User: The target is an IraD/Gp25-like domain-containing protein from Methylococcaceae.

Target sequence: MSLLNILSAYDEKDDTDDIGDIIDNLNNILNSKQGYSYFLQNFGIPDYNHISSREIIAQAVIHDVRENIENFEPRVKLLDIVELNDDALFRLSFRIDCVVRKNARSLSMYLDPLQERYHVSSI

Starting minibinder sequence: PSPFARSIRSLVLESGVPEEPKIHALRGLGSWYNANRYYIRERVKAEAAREGASPAEVAARIAEEEAGLRAQAIELLREQLQILKAEQEARQN

Here is the predicted structure of the unmutated complex.
Amino acid sequence: MSLLNILSAYDEKDDTDDIGDIIDNLNNILNSKQGYSYFLQNFGIPDYNHISSREIIAQAVIHDVRENIENFEPRVKLLDIVELNDDALFRLSFRIDCVVRKNARSLSMYLDPLQERYHVSSI
Amino acid sequence: PSPFARSIRSLVLESGVPEEPKIHALRGLGSWYNANRYYIRERVKAEAAREGASPAEVAARIAEEEAGLRAQAIELLREQLQILKAEQEARQN
Repeated sequence: MSLLNILSAYDEKDDTDDIGDIIDNLNNILNSKQGYSYFLQNFGIPDYNHISSREIIAQAVIHDVRENIENFEPRVKLLDIVELNDDALFRLSFRIDCVVRKNARSLSMYLDPLQERYHVSSI
Repeated sequence: PSPFARSIRSLVLESGVPEEPKIHALRGLGSWYNANRYYIRERVKAEAAREGASPAEVAARIAEEEAGLRAQAIELLREQLQILKAEQEARQN
């Protein structure tokens, strides 16, 4: 992502609760490494390279994603994050159950461990 | 573009900090700023409902608090960029 693209986000109108903007913000948060911002030590997701258990990694992801949503995307009222059994790939898959703009919604989230990238989308 | 957006752009483009650290700082700042705007608006609207404040009074209170938040965002970004610049200079020595 280029610097100019990020700067352009500061030019946008302030009063939109567009689900697309919310999903974009979630992808930005979850793909930010924790500890890069001096004044926001809890922003983003830590690496899990010191953890060998898939189950422990999944629980850490649920915890860290919950904290990031609660702190940095309050338009999402989080209800639950549920790990899904995805036998097709060696990735971690989750369903995020939430309320957005007073409507119950579910989002898909998965973690690609080879690239350490999160992908969030509407279901 | 707003005076806020121009201030952010000027600070970043004139900082001399490498691009990747600037991208990370702006992501965090943006998410922090928008989350706090949301909390200000929700709190002020809830207070107004209890007090019977007019829409104009609500708008004025939100505008005042958001102006303070924007000033805070600029100062936090300036401080972050100074730290990143100092780290860059330390690595070059």

Advisor: All structures here are computed, and every verdict on binding comes from a prediction of the interface, not a measurement.

User: What does p.Arg37Lys do to the binder?

Advisor: The modelled interaction is about the same, so the starting design remains the template, the best design so far and the basis for each new variant. Arg37, in the binder's second helix, only grazes the target's Asp14 and Asp15. Lysine keeps the positive charge but finds no steady partner.

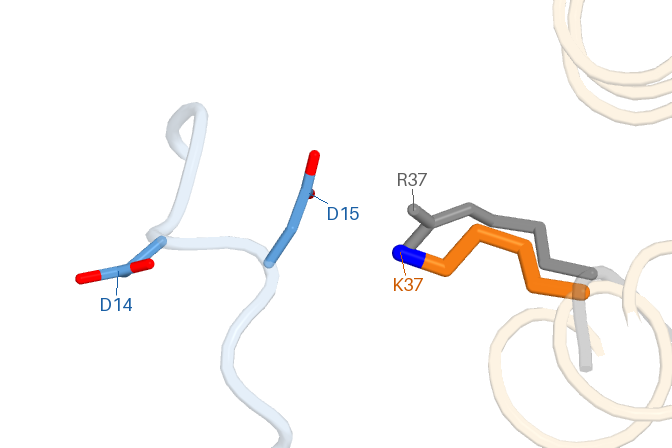
The substitution p.Arg37Lys near Asp14 and Asp15, with the old side chain gray, the new one orange and target residues blue. Dashes in these pictures mark polar contacts in a single prediction; the discussion ignores those that don't recur across predictions.

User: What about p.Ala35Val, in the same helix?

Advisor: There is no predicted gain or loss, and alanine stays. It rests against the target's Phe72 and Pro74, whereas the branched valine touches only Phe72. Elsewhere, binder Glu20 gains a salt bridge to target Lys33 while binder Arg41 loses its bridge to Asp15, so the changes may offset each other.

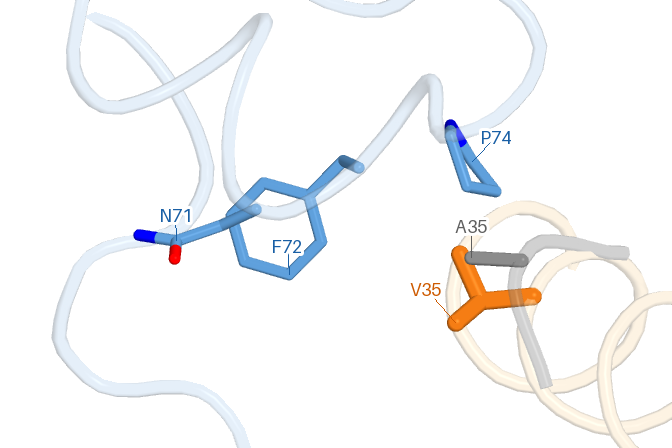
The substitution p.Ala35Val beside target Asn71, Phe72 and Pro74.

User: And p.Val12Phe together with p.Tyr38Asp?

Advisor: The pair is computed to be unfavorable and is dropped. In helix 1, Val12 touches the target's Leu3 and Leu7, but phenylalanine reaches only Leu3. In helix 2, aspartate forms a salt bridge with target Arg75 but gives up the tyrosine's contact with Pro74 and hydrogen bond to Lys77. The new charge pair may not repay the lost packing, though either substitution could be responsible.

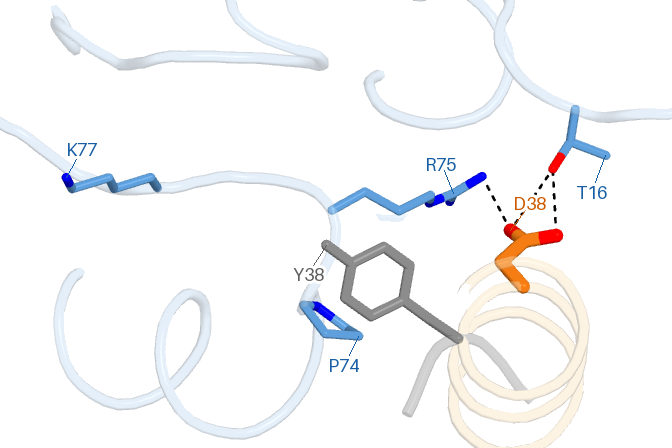
The substitution p.Tyr38Asp with target Pro74, Arg75 and Lys77.

User: How does p.Arg41Asn fare?

Advisor: By the model, it is about as likely to bind as the template, which stands. Arg41, in helix 2, forms a salt bridge with the target's Asp15, and the shorter, neutral asparagine makes no lasting contact. That bridge appears dispensable in this template.

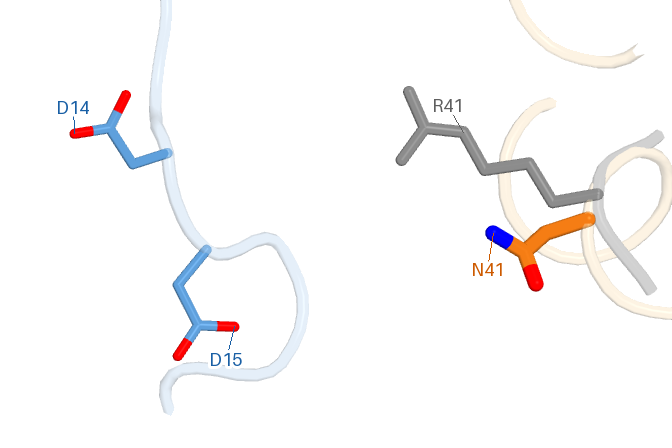
The substitution p.Arg41Asn near target Asp14 and Asp15.

User: What happens with p.Phe4Trp and p.Glu79Ile?

Advisor: The prediction hardly moves, and neither is kept. Tryptophan in helix 1 lies against the target's Tyr10 just as phenylalanine does, so the larger ring finds no new partner. Position 79, in helix 3, has no stable hold on the target with either side chain.

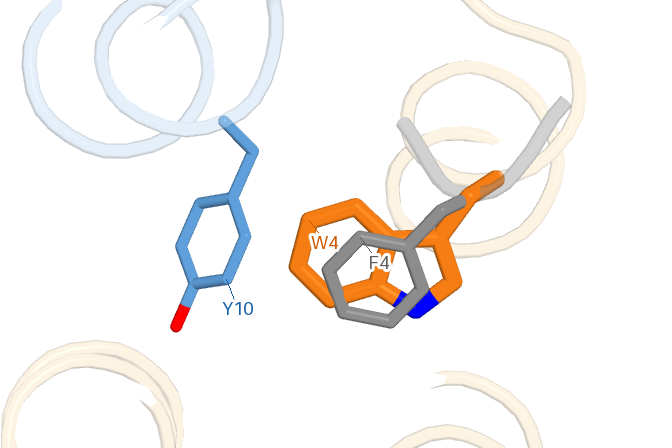
The substitution p.Phe4Trp against target Tyr10.

User: What does p.Ile8Leu do?

Advisor: The modelled interaction gets weaker, so isoleucine stays. Both isomers touch the target's Tyr10 from helix 1, but the variant loses the contact between binder Leu13 and target Leu7. Different branching may change how the helix settles, although the contacts do not really explain the loss.

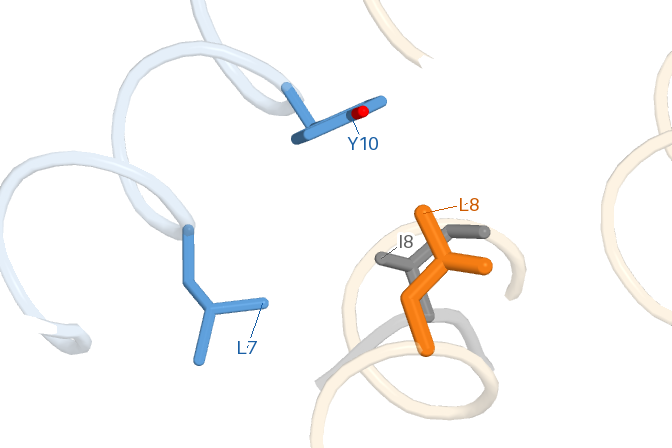
The substitution p.Ile8Leu beside target Leu7 and Tyr10.

User: And p.Glu19Gln?

Advisor: It is computed to be neutral and is not carried forward. Glu19, early in helix 2, touches the target's Leu3 and hydrogen-bonds to its backbone. Glutamine retains only the packing, which suggests that neither the charge nor that bond contributes much.

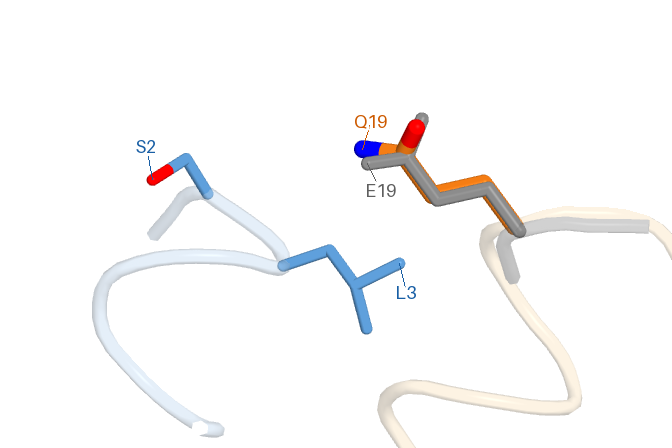
The substitution p.Glu19Gln near target Ser2 and Leu3.

User: What comes of p.Arg9Lys with p.Ile83Thr?

Advisor: Predicted binding is essentially level, leaving the template as it is. Lysine in helix 1 loses the arginine's salt bridge to target Asp11 and only brushes Leu7. Threonine in helix 3 loses the isoleucine's contact with target Tyr38. New hydrogen bonds, from binder His24 to the Lys33 backbone and binder Gln80 to Ser37, may compensate.

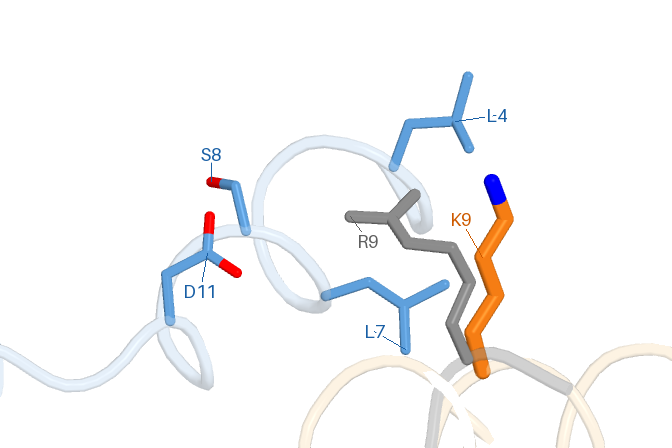
The substitution p.Arg9Lys near target Leu7 and Asp11.

User: How about p.Glu66Arg?

Advisor: This is a predicted gain, and the variant becomes the template. Glu66, in helix 3, makes no steady contact, whereas arginine forms a salt bridge with the target's Asp15. Binder Arg41 also adds a hydrogen bond to the Asp15 backbone and a bridge to Asp17. Placing a positive charge instead of a negative one by this acidic loop plausibly outweighs the contacts lost at target Leu3 and Leu7.

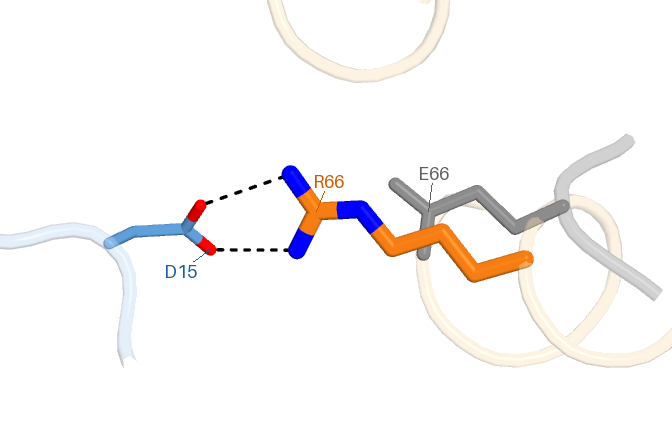
The substitution p.Glu66Arg with target Asp15.

User: What do p.Glu19Leu and p.Ser31Phe do?

Advisor: Together they are computed to make little difference, and neither is adopted. Leucine loses the glutamate's faint touch on target Leu3. Ser31, in helix 2, hydrogen-bonds to the target's Asn25 and Asn28 and touches Phe43; phenylalanine trades those bonds for wider packing that includes Ile29, Leu40 and Phe72. The binder shifts, however, and its Phe4 and Ile8 leave Tyr10, perhaps cancelling any benefit.

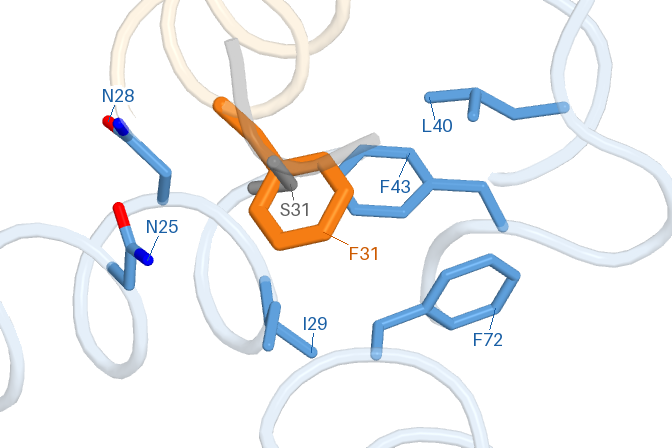
The substitution p.Ser31Phe among target Asn25, Asn28, Ile29, Leu40, Phe43 and Phe72.

User: And p.Arg27Lys with p.Arg41Pro?

Advisor: This variant is far less likely to bind, by the model, and is discarded. In helix 2, lysine still touches the target's Ile6 and Asn28 but lacks Arg27's hydrogen bonds to Asn28 and the Asn31 backbone. Proline abandons Arg41's links to target Asp15 and Asp17 and, having no backbone NH, may also distort the helix. Their separate effects are unknown.

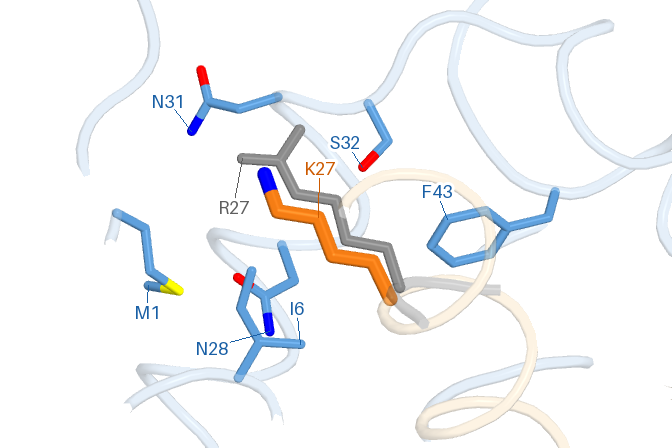
The substitution p.Arg27Lys with target Ile6, Asn28 and Asn31.

User: What about p.Gly30Gln combined with p.Arg66Glu?

Advisor: A large predicted loss results, so the template holds. Glutamine in helix 2 preserves the glycine's backbone hydrogen bond to target Tyr10 and adds packing there, but binder Ile23 and Arg27 lose touch with Ile6. Restoring Glu66 removes the salt bridge to target Asp15. That reversal undoes an earlier gain and probably explains part of the drop, and crowding by glutamine may add to it.

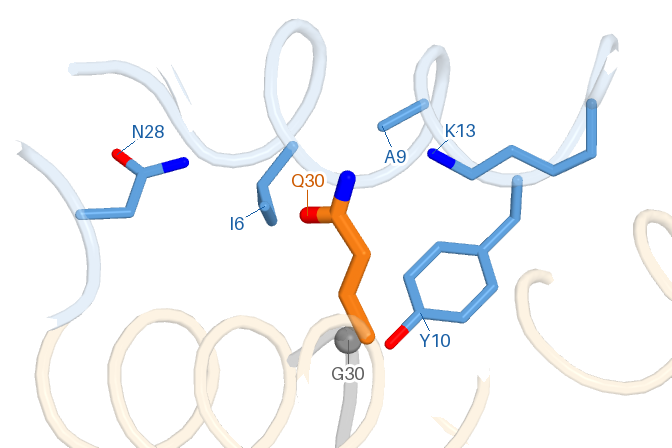
The substitution p.Gly30Gln near target Ile6, Tyr10 and Asn28.

User: What does p.Gly30Ala do alone?

Advisor: The modelled interaction is about as strong as before, and glycine is retained. Alanine keeps the backbone bond to the target's Tyr10 and also packs against that residue, while binder Ile23 slips off Ile6. There seems to be room for a methyl group but no reward for it.

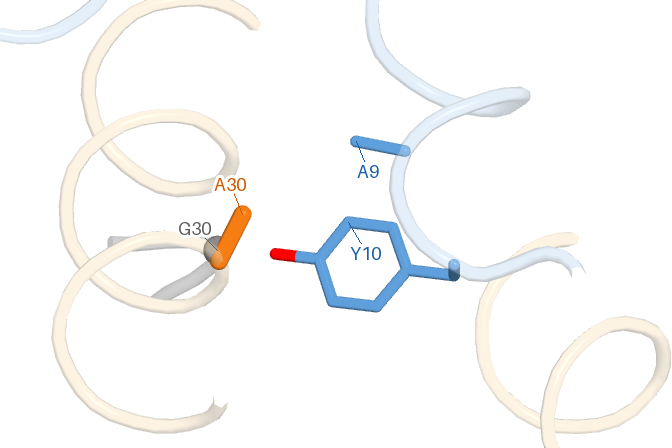
The substitution p.Gly30Ala beside target Ala9 and Tyr10.

User: How do p.Ser31Tyr and p.Arg41Tyr fare?

Advisor: They bring no net predicted change and are set aside. Tyr31 exchanges the serine's hydrogen bonds for packing against the target's Asn25, Leu40, Phe43 and Phe72. As with phenylalanine, the binder shifts and its Phe4 and Ile8 leave Tyr10. Tyr41 loses the arginine's salt bridges but hydrogen-bonds to the target's Asp14 backbone and touches Thr16, so new contacts may balance the old.

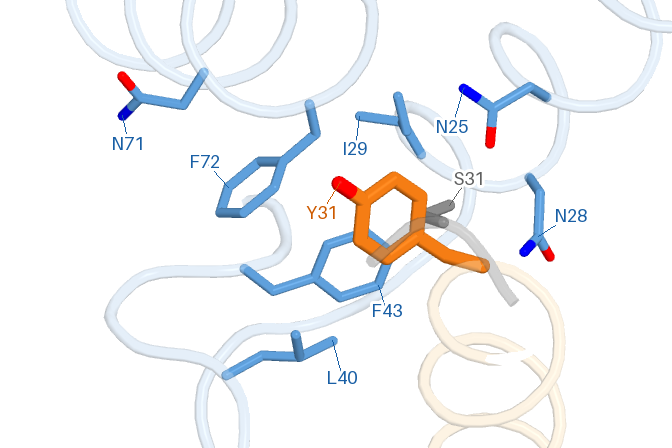
The substitution p.Ser31Tyr among target Asn25, Leu40, Phe43 and Phe72.

User: And p.Ser31Ala with p.Trp32Met?

Advisor: The modelled interaction gets stronger, and both substitutions enter the template alongside Arg66. Alanine gives up the serine's hydrogen bonds and sits against the target's Phe43 and Phe72. Methionine keeps the tryptophan's contact with target Leu40 but not Phe39, and binder His24 gains a backbone hydrogen bond with Ser37. The less bulky pair may let helix 2 settle better on this hydrophobic patch, though neither can be credited alone.

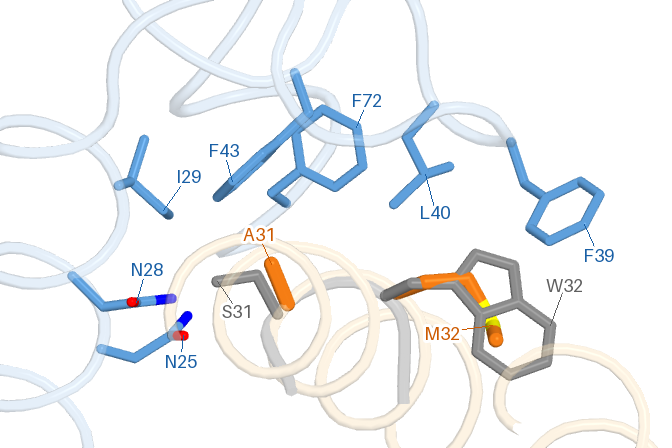
The substitutions p.Ser31Ala and p.Trp32Met near target Phe39, Leu40, Phe43 and Phe72.

User: What happens with p.Ala31Leu?

Advisor: It is computed to be strongly unfavorable, so alanine stays. Leucine keeps target Phe43 and reaches Asn28 and Ile29, but loses Phe72. The backbone hydrogen bonds from binder His24 to Ser37 and binder Arg27 to Asn28 also disappear. Size alone is an incomplete explanation, since aromatic rings are tolerated in the earlier template with a shifted pose. Leucine's branched shape may disturb the helix's seating without offering comparable packing.

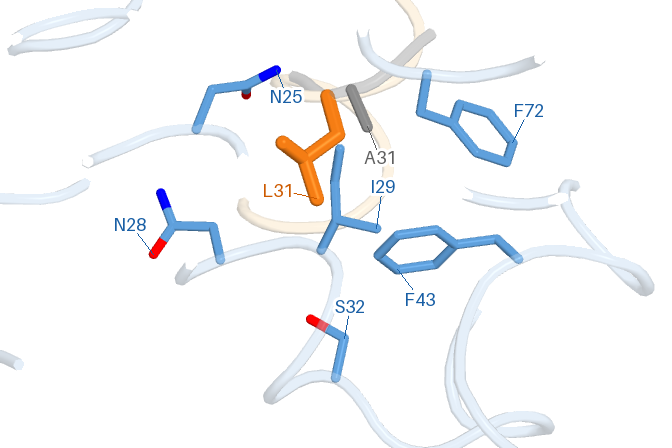
The substitution p.Ala31Leu among target Asn28, Ile29, Phe43 and Phe72.

User: What about p.Arg37Asn and p.Arg41Trp?

Advisor: The modelled interaction gets much weaker, and both arginines remain. In this template, each forms a salt bridge with the target's Asp15, while Arg37 also hydrogen-bonds to the Lys13 backbone and Arg41 bridges to Asp17. Neither replacement holds on to the target. Since other variants tolerate losing Arg41, stripping both charges from beside the acidic loop may be the problem, though the bulky tryptophan could also matter.

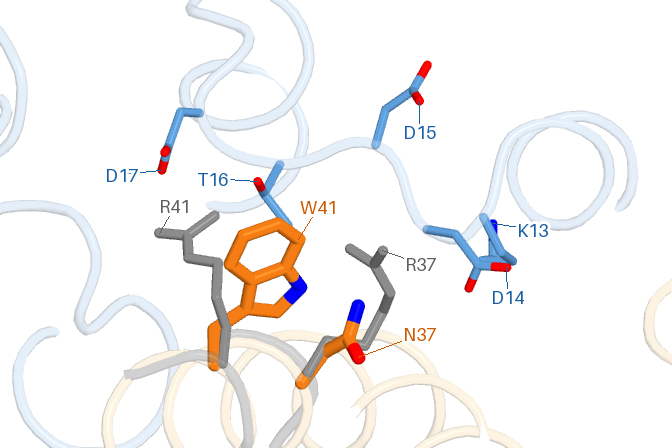
The substitutions p.Arg37Asn and p.Arg41Trp along target Lys13, Asp14, Asp15, Thr16 and Asp17.

User: How does p.Ile23Lys do?

Advisor: By the model, binding is neither more nor less likely, and the template is unchanged. Ile23, in helix 2, touches the target's Leu3 and Ile6. Lysine keeps both contacts, presumably through its hydrocarbon stem, and adds a touch on Ser2 and a hydrogen bond to the Met1 backbone. Binder His24 meanwhile loses its bond to Ser37.

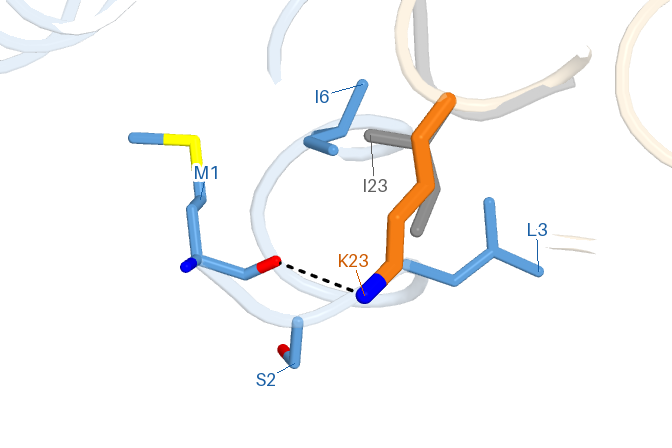
The substitution p.Ile23Lys with target Met1, Ser2, Leu3 and Ile6.

User: And p.Arg27Gln with p.Gly28Asp?

Advisor: The predicted loss is large, and neither is kept. Glutamine holds on to target Asn28 but loses the arginine's contact with Phe43 and bond to the Asn31 backbone. Gly28 only skims the target, whereas aspartate hydrogen-bonds to Ser37 and presses against Phe39 and Phe43. Binder His24, Ala35 and Arg37 each lose contacts too. A carboxylate wedged beside aromatic rings may be costly, but so may the missing arginine.

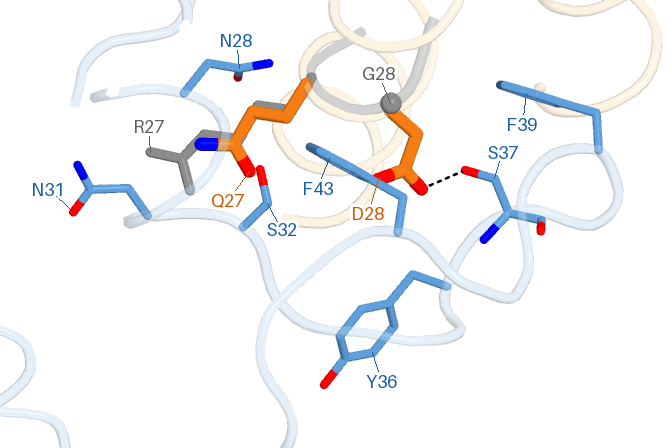
The substitutions p.Arg27Gln and p.Gly28Asp near target Asn28, Asn31, Ser37, Phe39 and Phe43.

User: Which design is best overall?

Advisor: The template carrying p.Ser31Ala, p.Trp32Met and p.Glu66Arg is far more likely to bind than the starting design, by the model, and its interface is predicted with confidence.

Final sequence: PSPFARSIRSLVLESGVPEEPKIHALRGLGAMYNANRYYIRERVKAEAAREGASPAEVAARIAEERAGLRAQAIELLREQLQILKAEQEARQN

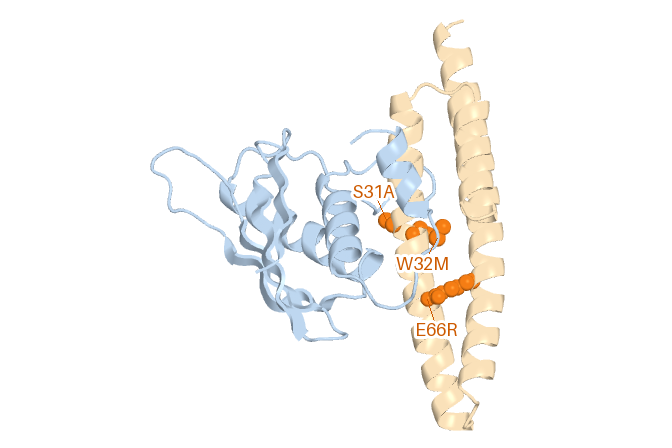
The final complex, with the target pale blue, the binder pale orange and side chains that differ from the start as orange spheres.

User: What does this target want from a binder?

Advisor: The predictions favor positive charge facing the target's acidic loop at Asp15 and Asp17. Binder Arg66 has the clearest support, with Arg37 and Arg41 alongside it. Glutamate at 66, or losing both other arginines, goes with weaker predicted binding.

In helix 2, they favor the compact, nonpolar Ala31 paired with the flexible Met32 against the target's Leu40, Phe43 and Phe72. Leucine at 31 is strongly disfavored, and aromatic rings there shift the binder without a predicted gain. Glycine or alanine suits position 30. Arg27, Gly28 and Tyr38 are best retained and proline at 41 avoided, though that evidence comes only from paired substitutions.

Against the target's Leu3, Ile6, Leu7 and Tyr10, the modelled interface relies on hydrophobic side chains such as binder Phe4, Ile8 and Leu26, with isoleucine preferred over leucine at 8. Positions 19 and 23 are more forgiving. Binder Leu76, Gln80, Leu84 and Glu87 cover the target's Tyr38 and Phe39 from helix 3, but no variant tests them.